# Substitutions in a minibinder against Rhodococcus jostii NAD kinase

The target was the NAD kinase of Rhodococcus jostii, an enzyme that phosphorylates NAD to NADP. The site comprised several strands and adjoining loops, with both nonpolar and charged side chains.

Target sequence: MSGGSSGTQQREREILLVAHPGRAEITETARRVGKIFERAGIGLRVLVDEVDSTRIEPMDGMAADEFLVPGLEVTIVQAGPDAALGCEMVLVLGGDGTFLRAAELAQAASIPVLGINLGRIGFLAETEAEHLDEALAQVVRREYRIEHRMTLDVLVRVDDEIIERGWALNEASIENRSRLGVLEVVLEVDGRPVSAFGCDGVLISTPTGSTAYAFSAGGPVVWPELEALLVVPSNAHALFARPLVTSPNSLIAVETVAGSHDGLVFCDGRRTLELPAGARVEVVRGKEPVRWIRLDSAPFADRMVRKFELPVTGWRGRKP

Starting binder sequence: SRKYYTQEEKRVIFDAFMAMEKLGGSRRAFEEYLRENPEFARKLARVFRKNPETGEYVARQLRD

This is the structural model for those sequences.
Amino acid sequence: MSGGSSGTQQREREILLVAHPGRAEITETARRVGKIFERAGIGLRVLVDEVDSTRIEPMDGMAADEFLVPGLEVTIVQAGPDAALGCEMVLVLGGDGTFLRAAELAQAASIPVLGINLGRIGFLAETEAEHLDEALAQVVRREYRIEHRMTLDVLVRVDDEIIERGWALNEASIENRSRLGVLEVVLEVDGRPVSAFGCDGVLISTPTGSTAYAFSAGGPVVWPELEALLVVPSNAHALFARPLVTSPNSLIAVETVAGSHDGLVFCDGRRTLELPAGARVEVVRGKEPVRWIRLDSAPFADRMVRKFELPVTGWRGRKP
Amino acid sequence: SRKYYTQEEKRVIFDAFMAMEKLGGSRRAFEEYLRENPEFARKLARVFRKNPETGEYVARQLRD
Repeated sequence: MSGGSSGTQQREREILLVAHPGRAEITETARRVGKIFERAGIGLRVLVDEVDSTRIEPMDGMAADEFLVPGLEVTIVQAGPDAALGCEMVLVLGGDGTFLRAAELAQAASIPVLGINLGRIGFLAETEAEHLDEALAQVVRREYRIEHRMTLDVLVRVDDEIIERGWALNEASIENRSRLGVLEVVLEVDGRPVSAFGCDGVLISTPTGSTAYAFSAGGPVVWPELEALLVVPSNAHALFARPLVTSPNSLIAVETVAGSHDGLVFCDGRRTLELPAGARVEVVRGKEPVRWIRLDSAPFADRMVRKFELPVTGWRGRKP
Repeated sequence: SRKYYTQEEKRVIFDAFMAMEKLGGSRRAFEEYLRENPEFARKLARVFRKNPETGEYVARQLRD
């Protein structure tokens, strides 16, 4: 017997759970979330792909929707742009990669996202697993705020025609399709060439993305509450190619020079755009920010210290 | 009306930046380079103009 999804009316509150399946601690945590939400009258929605990809088969006599908790009613949906429609939020159990997938779903439904990290310290999760019960209680009581995190809108043009469109929460990474060549680019800001170089790639990042690929490429860390565009060359073969931070209202363009190889644009490492040789990439602040749930967790600076293992705790003792 | 650089113009822009870097950012050396390379200088003049106040080369605006 399945519940929730067969009814003539949805529950007043429904939450989509997105988790990286296949780990016992994630499955156990998802069951705990399901029980708490059931007691609170909150409907739980899950992706069918997560059920299938766990390789955790239902026990004999058990319906698929009883997979997470026997007797718990869940709504199973296909991944895609309608998956989160009508939900209060997308709740993420996992690291930054799982969060980026969940943000994609939440963005399509114009709803907020809440990340809970179950292992490795990340920058996109709002809280850690040891605070899960407190976080869920805040969700049940609606004791949370929504911050907006800027996104990027990305276009690829060939001969003045748009051939690809994308978006990113973290970054758009412009890369050579072939690993044997160097990408030759002219960087423009607001219609003016400002530099040109050979490189492995060019990253255009949000402040949220400043701690991801852009950081590894030598860009500055920017607090996620700020609005700006970061341009970070990756392995640039030029003495004067430095990261740039521009107004969030700027138009960043990367012109690839004809005669080189085709490229690709990776948006958050997920959405791939074709970049023919000689094409132009345009990046602006996205029209739709990510709606980010805050629970008054630790400040961003504390996450930097933990993520980069800075020697603060050894000098000051232990307690936050 | 034209809103974007042609492929030849992009090559000229790229080559100008590479030349300036190779010359250590020296405006004097770059102007000598242009005198020694008149075909390139003519192509560059279609894409850049010289700022009369600073002497710096500034890309021509393609959009109005």

The binder had 64 residues, so every residue numbered higher belongs to the target. All structures and effects on binding were computational judgments drawn from predicted models of the interface, and none was measured. Each mutant was made from, and compared with, the best design so far, termed the incumbent.

## Q7T and R11P

In helix 1, Gln7 lay against Ala258 and hydrogen-bonded to the Gly278 backbone, while Arg11 paired with Glu184 and touched Val257. Modeled together, Q7T and R11P appeared to impair binding severely. No reliable complex emerged, plausibly because proline distorted the helix, although its effect was not isolated.

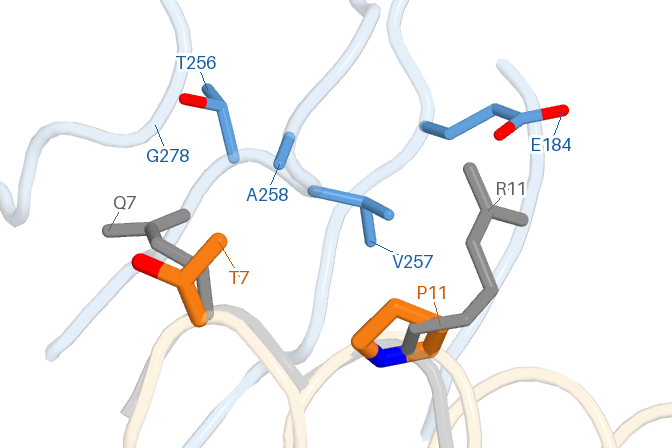
Q7T and R11P near Glu184, Val257 and Gly278, with old side chains gray, new ones orange and target residues blue. Only one of the repeated predictions is pictured each time, with dashes for its possible hydrogen bonds; the text follows the consensus of the predictions, so the two can differ.

## I13L

Ile13, in helix 1, rested on Val186 and Pro193. With I13L in place, predicted binding was about the same as for the incumbent, which was retained. Leucine kept only Pro193, and Tyr5 lost Glu188, suggesting some tolerance for looser packing.

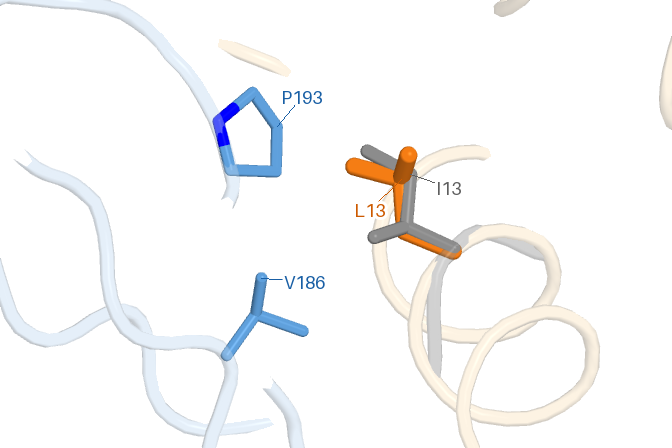
I13L beside target Val186 and Pro193.

## K10R and T54F

Lys10, in helix 1, formed a salt bridge with Glu255 and hydrogen bonds to the Thr256 and Gly278 backbones; Thr54, in helix 4, had no lasting contact. Under K10R and T54F, predicted affinity moved upward, and this mutant became the incumbent. Arg10 preserved the lysine's contacts, Phe54 covered Arg192 and Pro193, and Tyr57 gained Arg192 and the Val194 backbone. Closer engagement of helix 4 may have outweighed losses at Tyr4, Tyr5 and Ala59, though either substitution could have contributed.

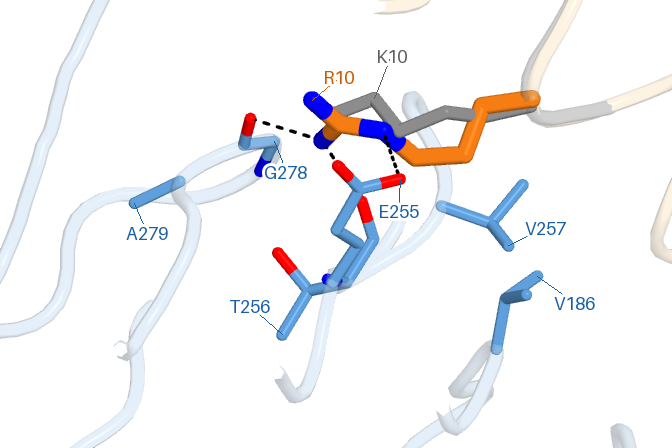
K10R near target Glu255, Thr256 and Gly278.

## Y5M, I13W and E53Q

Loop residue Tyr5 touched Pro193, Ile13 met Val186 and Pro193, and Glu53 in helix 4 paired with Arg192. The modeled combination of Y5M, I13W and E53Q appeared to weaken binding greatly. The binder could not be placed with confidence; tryptophan may have been too bulky, but the other substitutions remained possible causes.

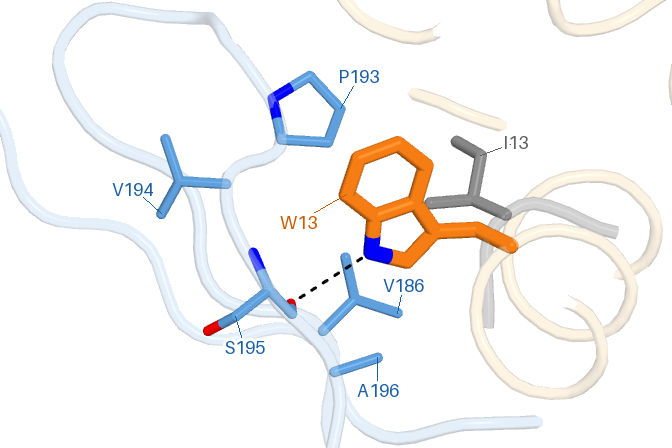
I13W near target Val186 and Pro193.

## Y5F

Tyr5 leaned on Pro193. With Y5F in place, computed binding was stronger than for the incumbent, and the substitution was kept. Phe5 contacted both Glu188 and Pro193, and Gln7 gained a hydrogen bond to the Thr256 backbone. Removing the hydroxyl probably let the ring settle more closely.

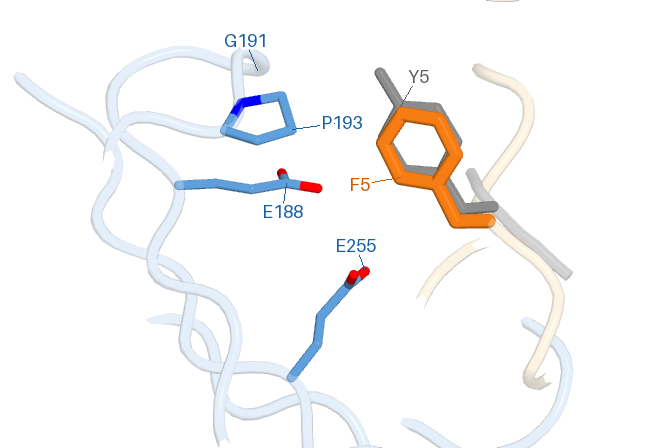
Y5F beside target Glu188 and Pro193.

## Q7K, F14Y and Y57F

Gln7 bonded to the Thr256 and Ala258 backbones, Phe14 in helix 1 sat among Glu184, Ala196, Phe197 and Val257, and Tyr57 engaged Arg192 and Val194. Under Q7K, F14Y and Y57F, predicted affinity moved downward. Tyr14 added Val186 and a hydrogen bond to Glu184, but Lys7 only grazed the target and Phe57 merely rested on Val194. The lost backbone hydrogen bonds may have outweighed the gains.

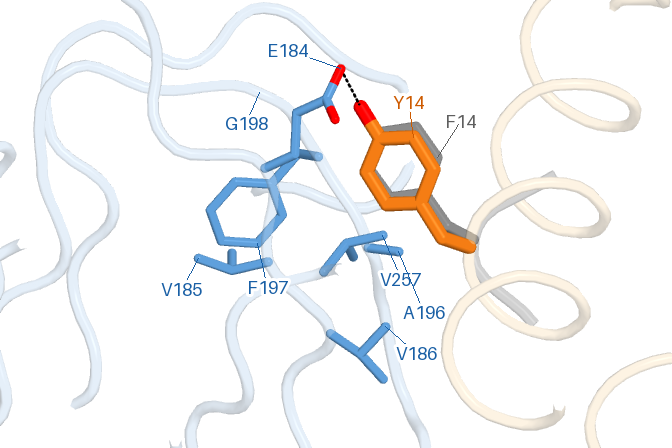
F14Y among target Glu184, Ala196, Phe197 and Val257.

## F17M and Y57Q

Phe17, in helix 1, lay along Pro193 to Ala196, while Tyr57 contacted Arg192 and Val194. When modeled, F17M and Y57Q appeared to impair binding severely. No dependable arrangement was found, perhaps because two aromatic rings left the same strand at once.

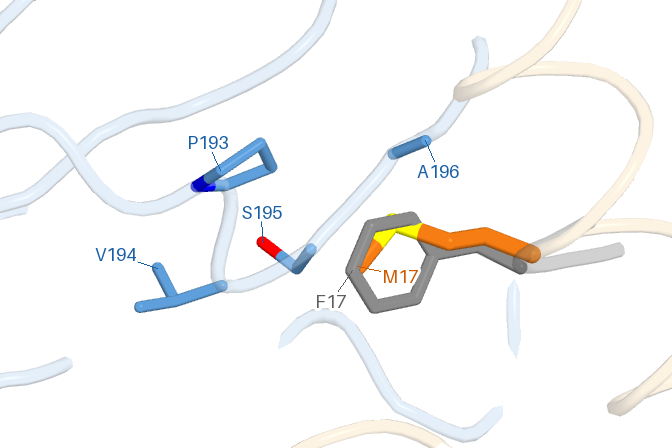
F17M along target Pro193 to Ala196.

## R2V and F54R

Loop residue Arg2 paired with Glu188 and bonded to the Gly191 backbone, although close to the like-charged Arg280; Phe54 touched Pro193. With R2V and F54R in place, predicted binding was far weaker than for the incumbent. The complex was too uncertain to interpret, but a lost salt bridge and new positive charge near Arg192 were both plausible causes.

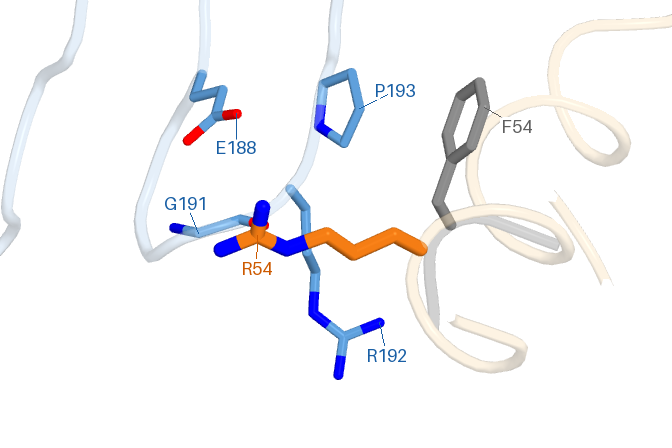
F54R near target Arg192 and Pro193.

## R10K

Arg10 engaged Glu255 and the Thr256 and Gly278 backbones. Under the reversion R10K, computed affinity fell. Lysine retained the salt bridge and the Gly278 bond, but both it and Gln7 lost Thr256. This isolated a benefit of arginine, probably the wider hydrogen-bonding reach of its guanidinium group.

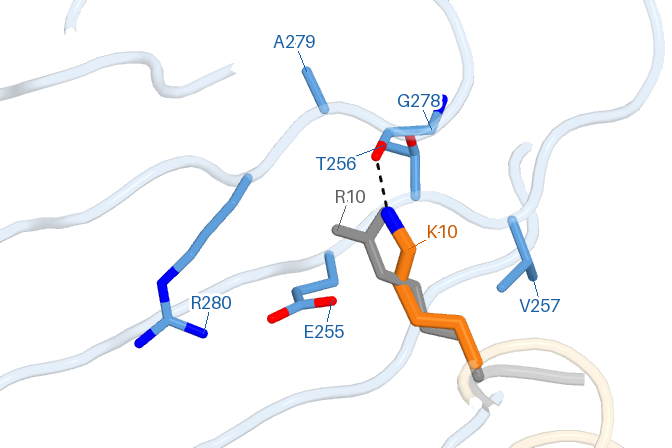
R10K beside target Glu255, Thr256 and Gly278.

## F17I

Phe17 spanned Pro193, Val194, Ser195 and Ala196. Modeled alone, F17I appeared to damage binding greatly. No convincing bound structure remained, suggesting that a shorter, branched side chain could not replace the flat ring, despite being hydrophobic.

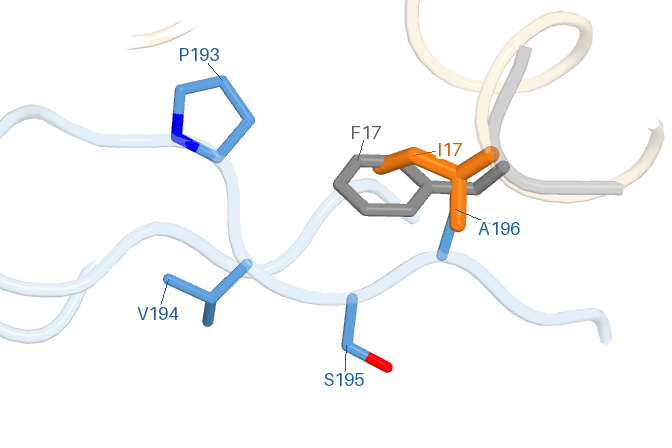
F17I along target Pro193 to Ala196.

## E21D and R60A

Glu21, in helix 1, touched Ala238 and Leu239 and bonded to the latter's backbone; Arg60, in helix 4, lay near the like-charged Arg192. With E21D and R60A in place, predicted binding roughly matched that of the incumbent, which stood. Asp21 kept the glutamate's contacts and reached Phe240, as did Phe17, Met20 and Gln61, while Ala60 made no persistent contact. Relief of repulsion may have offset a cost of shortening Glu21.

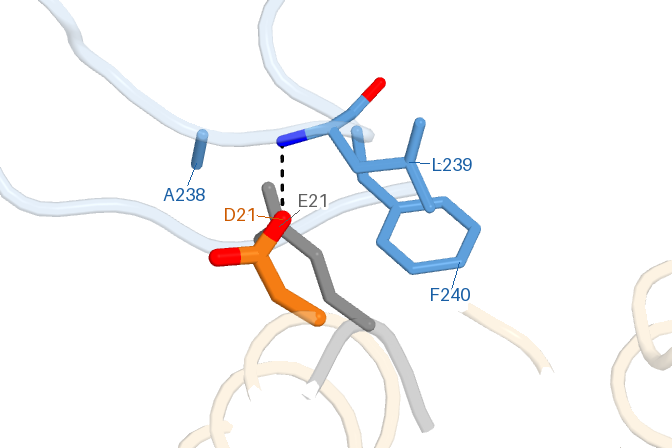
E21D beside target Ala238, Leu239 and Phe240.

## N51T

Loop residue Asn51 hydrogen-bonded to the Gly191 backbone. Under N51T, predicted affinity declined. Threonine made no stable contact, probably because its hydroxyl could not reach as far as the amide.

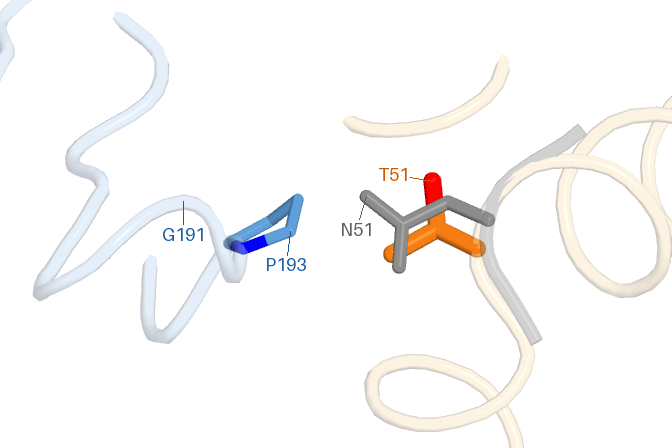
N51T near target Gly191 and Pro193.

## F5H and Y57Q

Phe5 rested on Glu188 and Pro193, and Tyr57 on Arg192 and Val194. In the model, F5H and Y57Q appeared to impair binding sharply. His5 exchanged its packing for a hydrogen bond to Glu188, and Gln57 only brushed the strand, losing the Val194 backbone bond. The new polar contact seemed poor compensation.

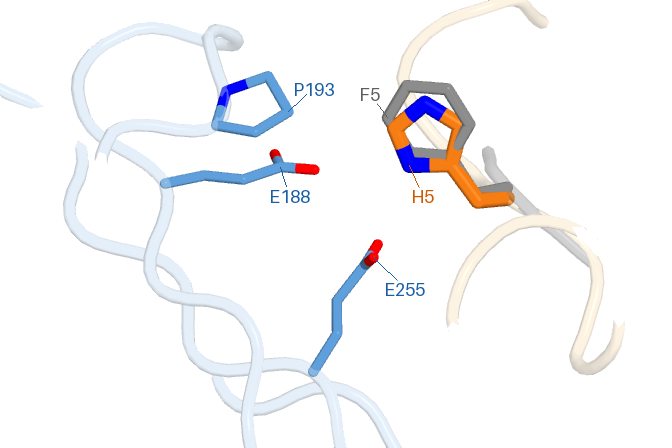
F5H near target Glu188 and Pro193.

## E53G, Y57S and R60E

Glu53 scarcely reached Arg192, Tyr57 lay against it while bonding to the Val194 backbone, and Arg60 placed a like charge nearby. With E53G, Y57S and R60E in place, predicted binding was stronger, and this mutant replaced the incumbent. Arg192 now formed salt bridges with Glu60 and Glu56 and a hydrogen bond with the Gly53 backbone. Ser57 and Gln61 bonded to the Pro193 and Val194 backbones, respectively. Turning repulsion into attraction probably helped, and the smaller residues may have let helix 4 approach, but their contributions were not separated.

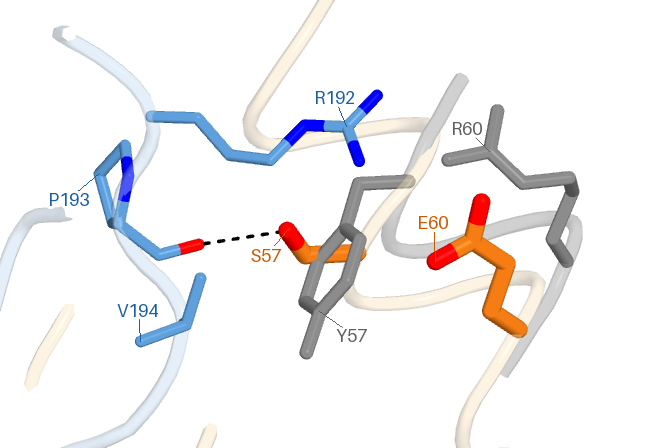
Y57S and R60E near target Arg192, Pro193 and Val194.

## E21D and N51S

Glu21 contacted Ala238 to Phe240, and Asn51 bonded to the Gly191 backbone. Under E21D and N51S, computed affinity moved downward. Asp21 added a bond to the Phe240 backbone, whereas Ser51 only skimmed Gly191 and Pro193. As with threonine, losing the Gly191 bond was a likely cost, although aspartate may have contributed.

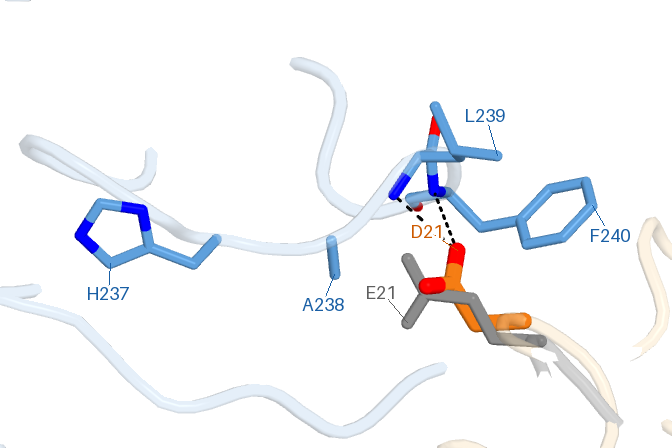
E21D beside target His237 to Phe240.

## S1D and R11M

Terminal Ser1 had no regular partner, while Arg11 paired with Glu184 and touched Val257. Modeled jointly, S1D and R11M appeared to weaken binding. Asp1 remained unengaged, and Met11 lay against Val257 and Ala258, leaving the missing salt bridge as the likelier explanation.

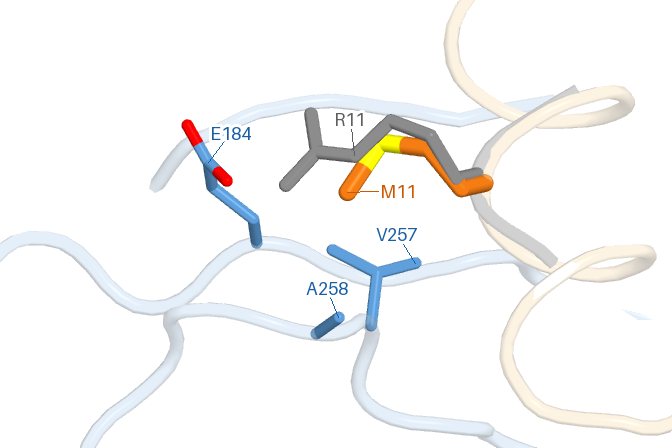
R11M near target Glu184, Val257 and Ala258.

## F5L and S57R

Phe5 covered Glu188 and Pro193; Ser57 touched Arg192 and bonded to the Pro193 backbone. With F5L and S57R in place, predicted binding was far weaker than for the incumbent. Leu5 traded Pro193 for Glu255, and Arg57 made only glancing contacts. Phe17 also lost Pro193, and Gln7 and Arg10 lost backbone bonds, despite new helix 1 contacts with Phe197 and Phe240. Removing the ring, or crowding Arg192 with positive charge, may have shifted the binder.

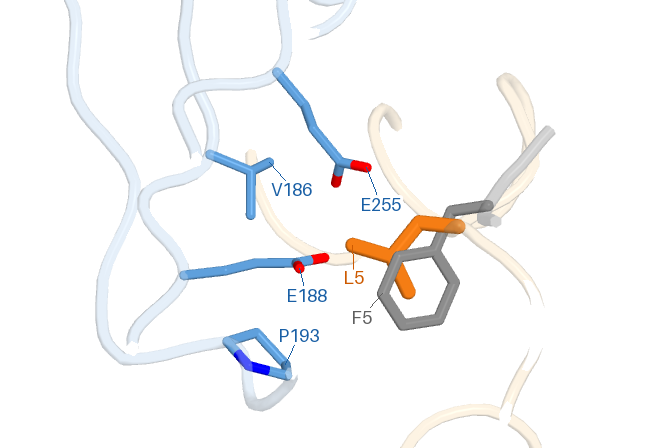
F5L near target Glu188, Pro193 and Glu255.

## The final design

The best design carried Y5F, K10R, E53G, T54F, Y57S and R60E. It was predicted to bind far better than the starting binder, with a confidently modeled interface.

Final sequence: SRKYFTQEERRVIFDAFMAMEKLGGSRRAFEEYLRENPEFARKLARVFRKNPGFGESVAEQLRD

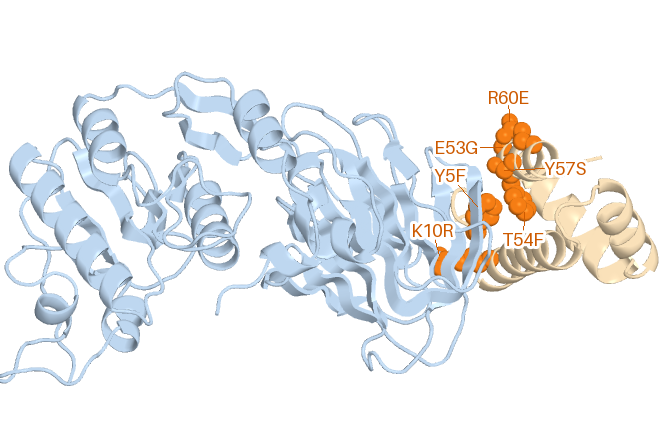
The final complex, with the target pale blue, the binder pale orange and side chains that differ from the start as orange spheres.

## What the target wants from a binder

The predictions favored nonpolar packing around target Pro193, supplied by binder Phe5, Ile13, Phe17 and Phe54, with Phe14 against Ala196 and Phe197. Single substitutions supported phenylalanine at positions 5 and 17, while position 13 tolerated leucine.

Around this core, they favored complementary charge: Arg10 facing Glu255, Arg11 facing Glu184, and Glu56 and Glu60 facing Arg192, accompanied by small residues at 53 and 57. Hydrogen bonds to the target backbone came from Gln7, Arg10, Glu21, Asn51, Ser57 and Gln61, with the clearest support for arginine at 10 and asparagine at 51.

The predictions argued against isoleucine at 17 and shorter polar side chains at 10 or 51. Less certainly, because these arose only in combinations, they also disfavored proline in helix 1, tryptophan at 13, histidine or aliphatic residues at 5, and positive charge beside target Arg192.